# Minibinder mutations against an XRE family regulator

The target, from a bacterial transcriptional regulator of the XRE family: MTVDYETSSGNVFADLGLDNADELFIRAQLGIQVFKIIRERNLTQKDAAELLGIKQPEVSAIMCGKFDRFSQERLIGFLNRLEQKVVIQVSPHLEGEPYQHVAIS

The starting binder, a 68-residue minibinder: QEARKILLKIIKDYKGISKEKYDIAVKVFNRLDFTPDEYGFLVTLFLMDPDLFIKFIELRYGPEVINN

The predicted pose of the binder on its target:
């Protein structure tokens, strides 16, 4: 599916003209994975808060897709607390792709 | 409304999206209005995992957005 990343037109936040689009894109992708795992494990917001080491209003923000309050560092930390390994791969930038993206395996 | 058209074109041109899933996204984006940040999140979610997108919409906005 390597061909698909070109047809995705890269970063949707950049396509919408938002400032800080690269940061928003990475946060959204990491946050979506956190949200997915919380849902797959049927965690209550209380249990998720305890597991992630945060307060329930922050879990509620995650469940509503509001990731702008969480740094990349924090979101990676949440994934680690959910027993996920995060691998960062650096390669030359190719035309037609975003500079940053998250590949879920 | 300009954002909506851009986003629907992005989704339509994305390989691997079934017509069924695309039609659901069209319903959602035509029936609800979102801020630019919300559009960015929702389209990103849809492209990453359309089934999870559907569940998110159902839980957050109700199943009627999708079922009609």
């Amino acid at each position: 599916m390597t061909v698909d990343y070109e047809t995705s037109s890269g970063n949707v936040f950049a396509d919408l003209g938002l400032d800080n689009a690269d940061e928003l894109f990475i946060r959204a992708q990491l946050g979506i994975q956190v949200f997915k795992i919380i849902r797959e494990r049927n965690l209550t917001q209380k249990d998720a808060a305890e597991l992630l080491g945060i307060k329930q209003p922050e879990v509620s923000a995650i469940m509503c897709g509001k990731f702008d309050r969480f740094s990349q560092e924090r979101l990676i930390g949440f994934l680690n607390r959910l027993e996920q390994k995060v691998v960062i791969q650096v390669s030359p930038h190719l035309e037609g792709e975003p500079y940053q993206h998250v590949a879920i395996s | 409304q300009e954002a909506r058209k851009i986003l629907l074109k992005i989704i339509k041109d994305y390989k691997g999206i079934s017509k069924e899933k695309y039609d659901i996204a069209v319903k959602v984006f035509n029936r609800l209005d979102f801020t630019p940040d919300e559009y960015g999140f929702l389209v990103t979610l849809f492209l990453m995992d359309p089934d999870l997108f559907i569940k998110f919409i159902e839980l957050r906005y109700g199943p009627e957005v999708i079922n009609n």

The site is mostly helical. Target residues V12, F13, L16, L24, F25, I32, F35 and F67 form a hydrophobic surface, with the target's D15, K36, R39, K66 and D68 supplying charges. Binder helix 3 lies across this surface, helix 1 meets target D15 and L16, and helix 4 covers target F35, K36, R39 and C64.

All structures here are generated by a model, and all effects on binding are predicted from them rather than measured. Each design is built on the incumbent, the best design so far, and compared with it. Target residues are labelled as such; all other residues, and all mutations, belong to the binder.

## Along helix 3

Per the model, F41P probably impairs recognition of the target severely. In the starting binder, F41 rests against target I32, G65 and F67; with proline, no reliable bound arrangement emerges. Proline lacks the backbone NH that a helix needs, so distortion of helix 3 is a likely cause. The start remains the incumbent.

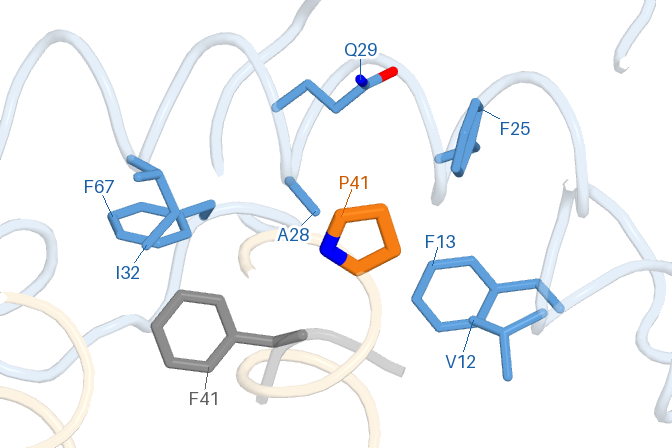
F41P among target V12, F13, F25, I32 and F67, with the old side chain in gray, the new one in orange and target residues in blue. Only one of the repeated predictions is pictured each time, with dashes for its possible hydrogen bonds; the text goes by what most predictions agree on, which may be fewer bonds.

T44R sends predicted binding far below that of the incumbent and is not kept. T44 sits against target F25 and I32, and the arginine design cannot be placed on the target with confidence. A long, charged side chain is presumably hard to accommodate between these nonpolar groups.

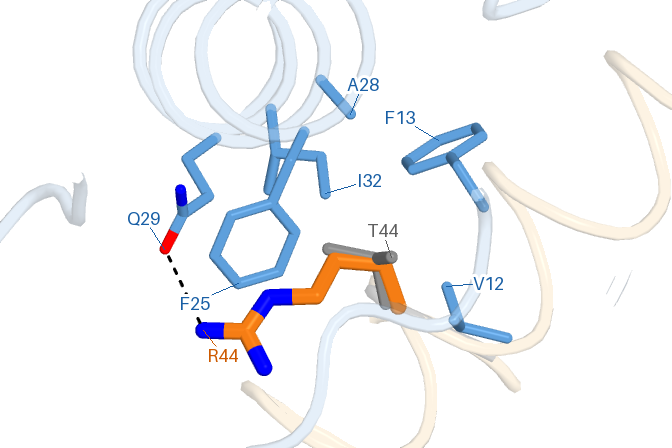
T44R with target F25, A28, Q29 and I32.

Should the binder carry P36Y+T44Y+K55Y, its affinity is expected to fall, so the incumbent stands. Y36 adds target L16 to its contact with target L18, Y44 gains a hydrogen bond to target Q29, and Y55 on helix 4 lies against target F35 and R39. Meanwhile M48 loses its packing against target Q29, and L59 against target R39. The rings may crowd out their neighbours, though no single tyrosine can be blamed.

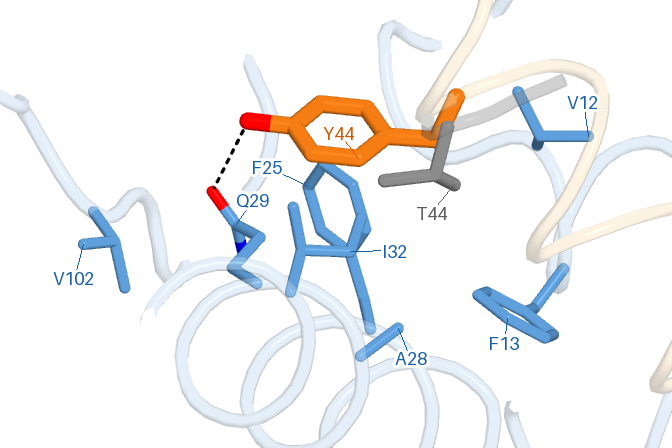
T44Y with target F25, Q29 and I32.

With M48Q, the modelled hold on the target is essentially unchanged, and methionine stays. M48 leans on target Q29 and I32, whereas glutamine only grazes them, along with target Q33 and I104. Close packing at this end of helix 3 seems to contribute little.

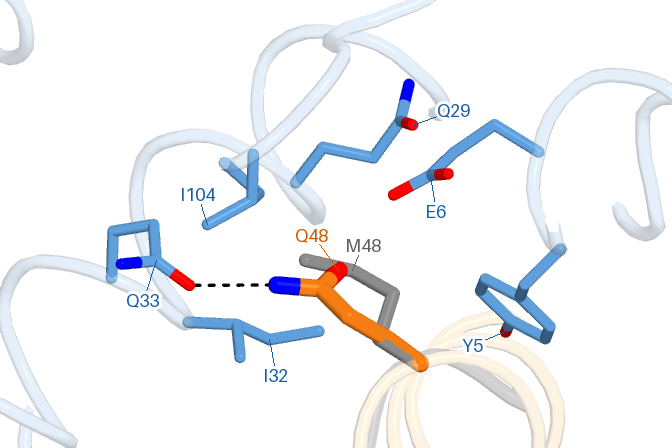
M48Q near target Q29, I32, Q33 and I104.

The predicted effect of G40V is a large reduction in target engagement, and glycine is retained. G40 lies just within reach of target V12, F13 and L16, and the valine design has no dependable docked position. The lack of a side chain probably lets helix 3 approach closely, leaving no room for a branched group.

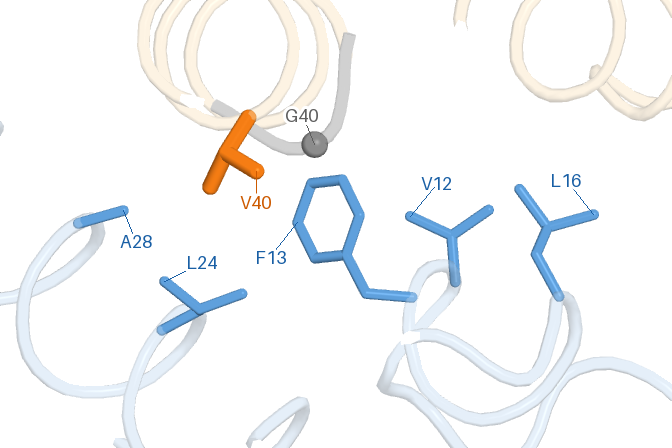
G40V facing target V12, F13, L16, L24 and A28.

With F41Q, computed affinity falls steeply, and the mutation is dropped. The contacts with target I32, G65 and F67 disappear, glutamine finds no lasting partner, and the binder shifts on the target. A flexible polar amide appears poorly suited to this hydrophobic spot.

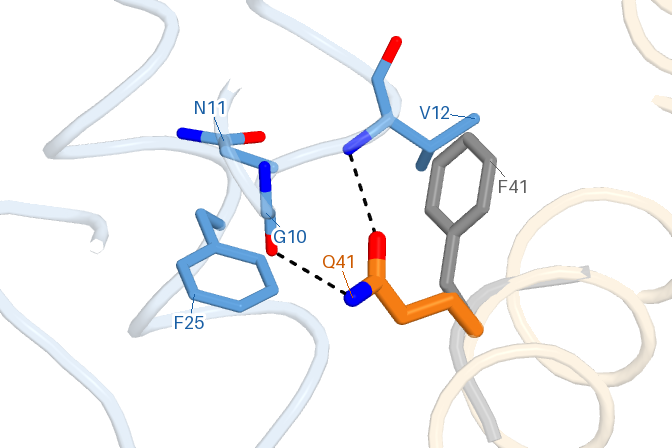
F41Q, with the old binder laid onto the new pose, near target G10, N11, V12 and F25.

According to the model, F41T probably enhances recognition, and this design becomes the incumbent. Of the phenylalanine's partners, T41 keeps only target F67, but F56 on helix 4 now reaches target G65. A compact side chain may let the helices settle closer while its methyl group preserves some nonpolar contact. Proline and glutamine therefore probably suffer from something beyond the loss of the ring.

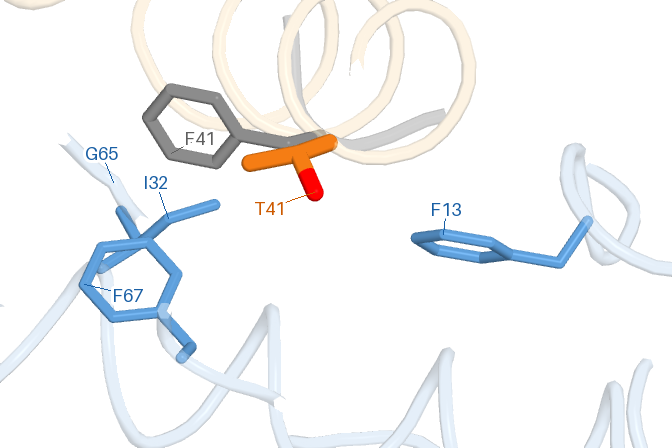
F41T with target F13, I32, G65 and F67.

## The flanking helices 1 and 4

I10F leaves predicted binding level with the incumbent and is not adopted. I10, on helix 1, touches target D15, and phenylalanine extends this to target S9, G10 and V12. The contacts do not explain why the wider footprint brings no benefit.

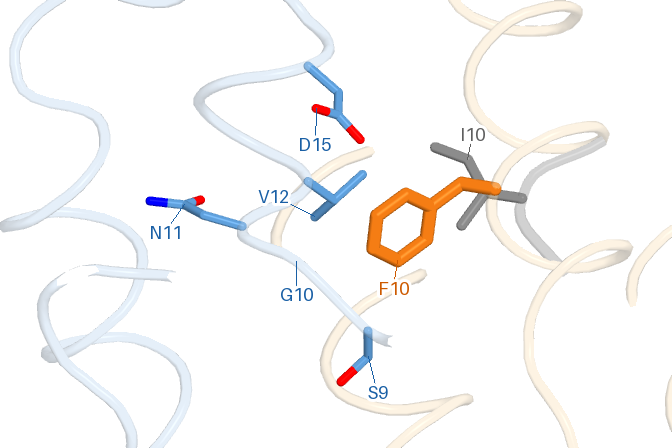
I10F beside target S9, G10, V12 and D15.

If the binder carries A3S+L7F+R60K, its affinity is predicted to drop, and none of these is kept. Position 3 brushes target L16 as either residue, while F7 loses the leucine's contact with it. On helix 4, K60 replaces packing against target C64 with a hydrogen bond to that residue's backbone. I6 also picks up target Y5. The cost could arise on either helix.

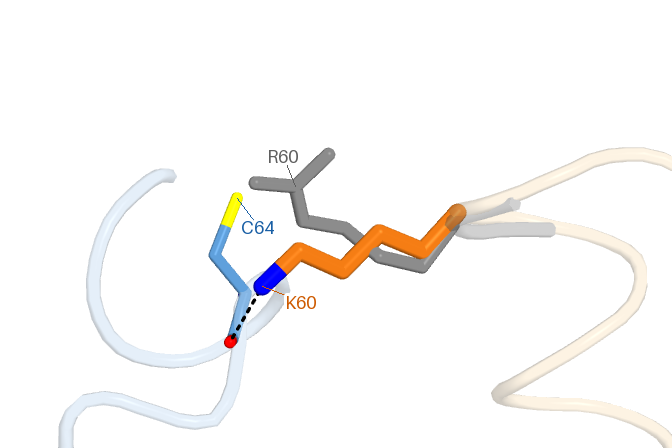
R60K next to target C64.

With K55D, the computed hold on the target tightens, giving a new incumbent that carries F41T+K55D. K55 on helix 4 places a positive charge close to target R39, whereas aspartate forms a salt bridge with it. As this is the only mutation, turning repulsion into attraction is the likely source of the gain.

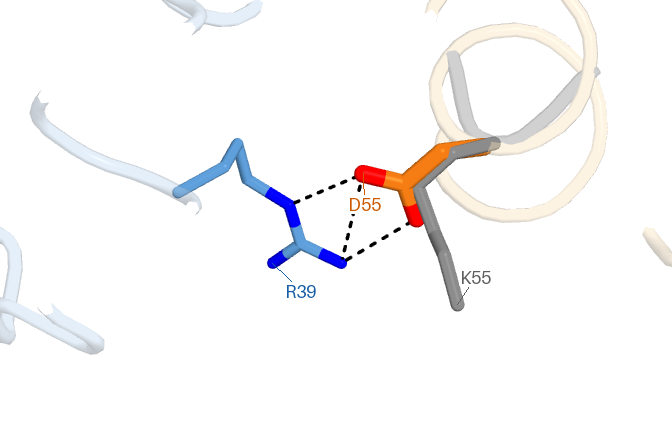
K55D opposite target R39.

## The ends of helix 3 and the adjoining loop

Under D37V+D49E+L52V, predicted target engagement is comparable to that of the incumbent, which stays. V37 removes a negative charge near target D68 but only skims target F13, L18 and L24. In the loop, E49 preserves the salt bridge to target K36, and V52 on helix 4 still meets target F35 and K36. M48 trades target I32 for target I104. These mutations may each be neutral, or their effects may cancel.

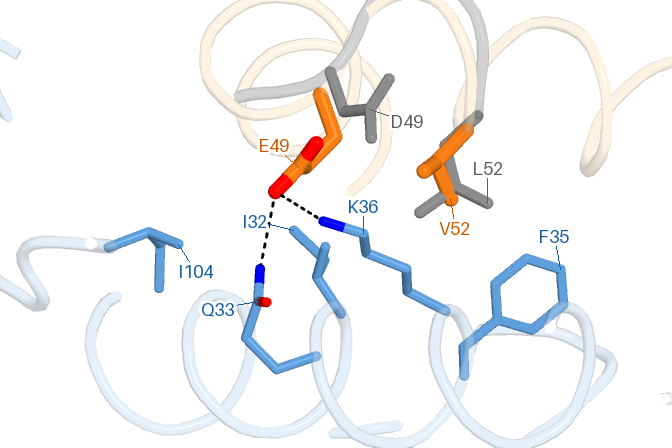
L52V and D49E with target I32, F35 and K36.

With E38Q, modelled affinity stays about where it was, and glutamate is kept. E38 forms a salt bridge with target K66 in the starting complex, but in the incumbent the two hardly meet. Glutamine makes no consistent contact, and there is apparently little left to lose.

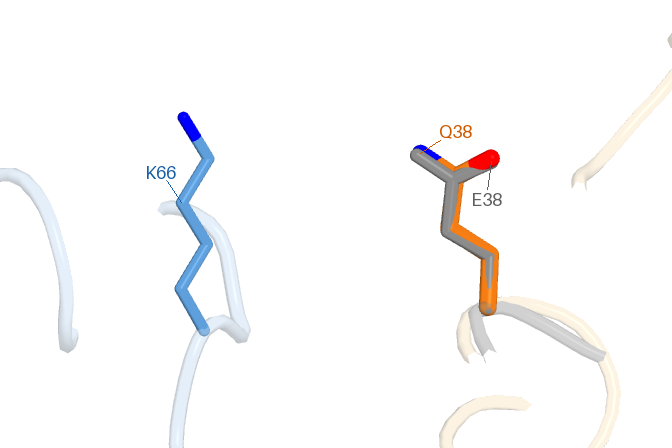
E38Q near target K66.

The model suggests that L47V leaves recognition intact, and the incumbent is unchanged. L47 makes only glancing contact with target V12, which the shorter valine gives up. This helix 3 position looks peripheral to the interface.

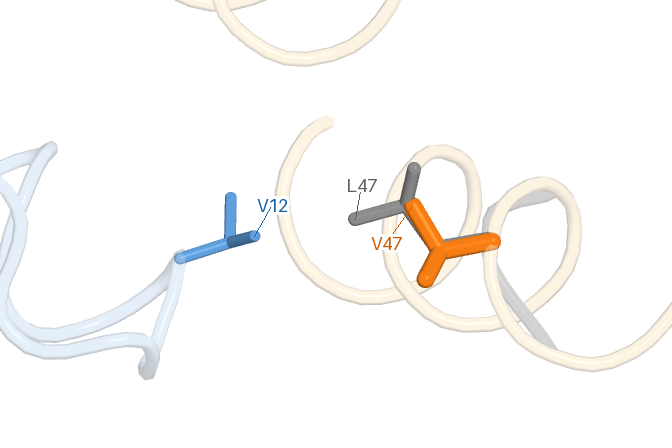
L47V near target V12.

## Around the hydrophobic surface

L7K keeps predicted binding flat against the incumbent and is not carried forward. Like leucine, lysine lies against target L16, plausibly through the hydrocarbon part of its side chain. A charge seems tolerable at this helix 1 position.

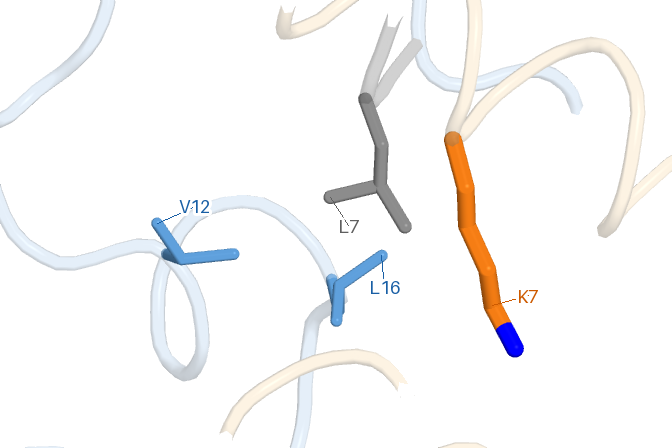
L7K with target V12 and L16.

Should the binder carry R60Y, its affinity is expected to decline, so arginine remains. Tyrosine touches target M63 as well as the arginine's partner, target C64, but F56 loses the contact with target G65 that appeared with F41T. The rigid ring may disturb the seating of helix 4.

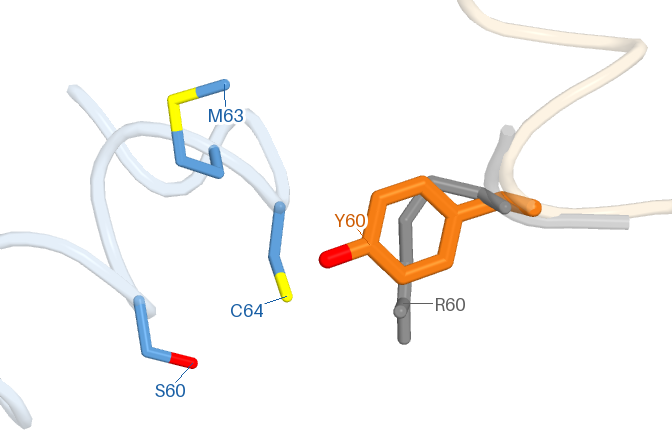
R60Y with target S60, M63 and C64.

With I10V, the predicted grip on the target is much the same, and isoleucine stays. Packing against target D15 dwindles to a light touch on target T7 and D15. Together with I10F, this suggests that side-chain size matters little at position 10.

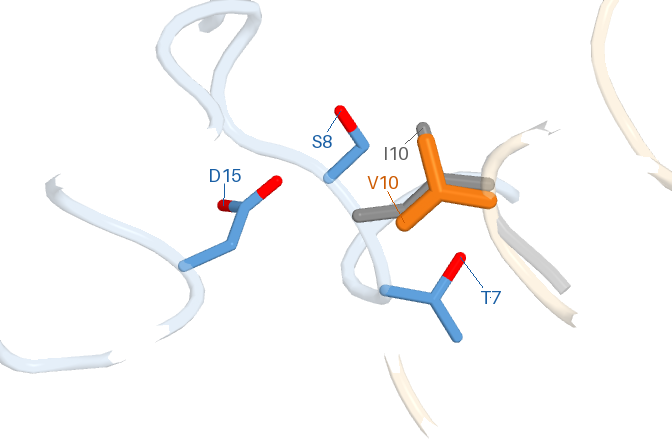
I10V near target T7, S8 and D15.

The computed effect of D37L+L45Y+L52Y is greatly reduced engagement, and the design is set aside. L37 replaces the like-charge pairing with packing against target F13, L24 and D68. Y45 reaches target F35 in addition to target I32, while Y52 leaves target F35 and hydrogen-bonds to target E40. Both T44 and M48 lose their packing against target I32. The tyrosines may wedge helix 3 away from it, although this design alone cannot separate the mutations.

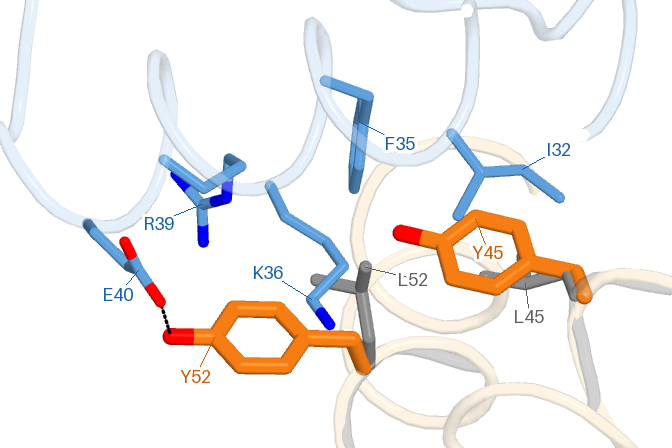
L52Y and L45Y with target I32, F35, K36, R39 and E40.

With M48I, predicted affinity holds roughly steady, and the incumbent stands. Isoleucine only brushes target Q29, I32 and Q33, where methionine sits closely against the first two. As with glutamine, looser contact here has no evident cost.

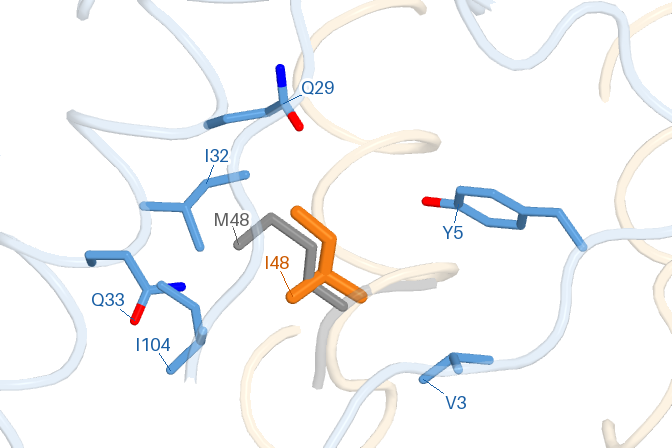
M48I near target Q29, I32 and Q33.

Per the model, Q1S+L7A+D37L probably enhances recognition, and the design takes over as incumbent. Position 1 has no regular partner before or after. A7 lets go of target L16, but I6 now meets that residue and I10 gains target V12. L37 removes the negative charge beside target D68 and nestles against target F13 and L24.

Leucine at 37 is a chemically attractive explanation, but helix 1 may also fit better, and no design isolates either effect. D37L also appears in the much poorer D37L+L45Y+L52Y, which points to one or both tyrosines as the trouble there.

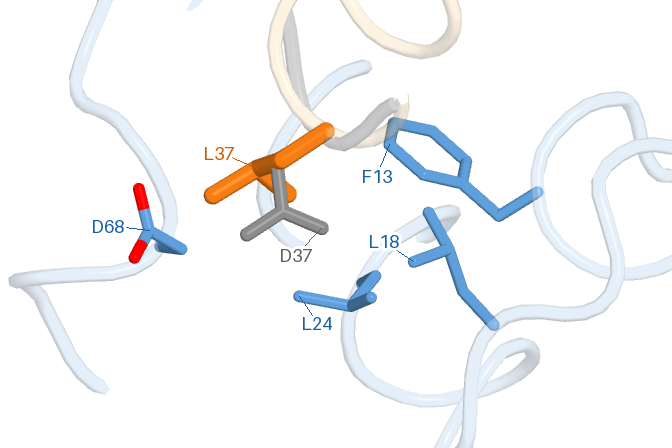
D37L with target F13, L18, L24 and D68.

## The whole interface

The best design overall carries Q1S+L7A+D37L+F41T+K55D and is predicted to bind far better than the start, with a confidently modelled interface.

Its sequence: SEARKIALKIIKDYKGISKEKYDIAVKVFNRLDFTPLEYGTLVTLFLMDPDLFIDFIELRYGPEVINN

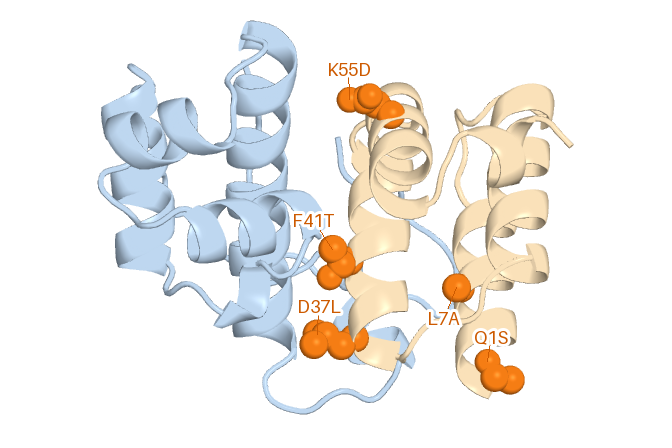
The final complex, with the target in pale blue, the binder in pale orange and the side chains that differ from the start as orange spheres.

The predictions favor an unbroken helix 3 with small residues at its centre: glycine at 40, threonine at 41 against target F67, and threonine at 44 against target F25 and I32. Nonpolar side chains surround them, with P36 on target L18, V43 on target V12 and L45 on target I32. Leucine at 37 appears to suit target F13 and L24, though it is tested only in combination.

Along the loop and helix 4, the favored design sets acidic residues against the target's positive charges: D49 against target K36 and, with more direct support, D55 against target R39. L52, F56 and L59 cover target F35, while F56 and R60 meet target C64. On helix 1, I6 and I10 lie across target V12, D15 and L16. Positions 7, 10, 38, 47 and 48 tolerate the single mutations tried.

The predictions argue against valine at 40, proline or glutamine at 41, arginine at 44 and lysine facing target R39. They also disfavor tyrosine at 60 and the combinations that add tyrosines along helices 3 and 4, where new contacts come with the loss of existing ones. In these models, close fit and complementary charge count for more than added bulk.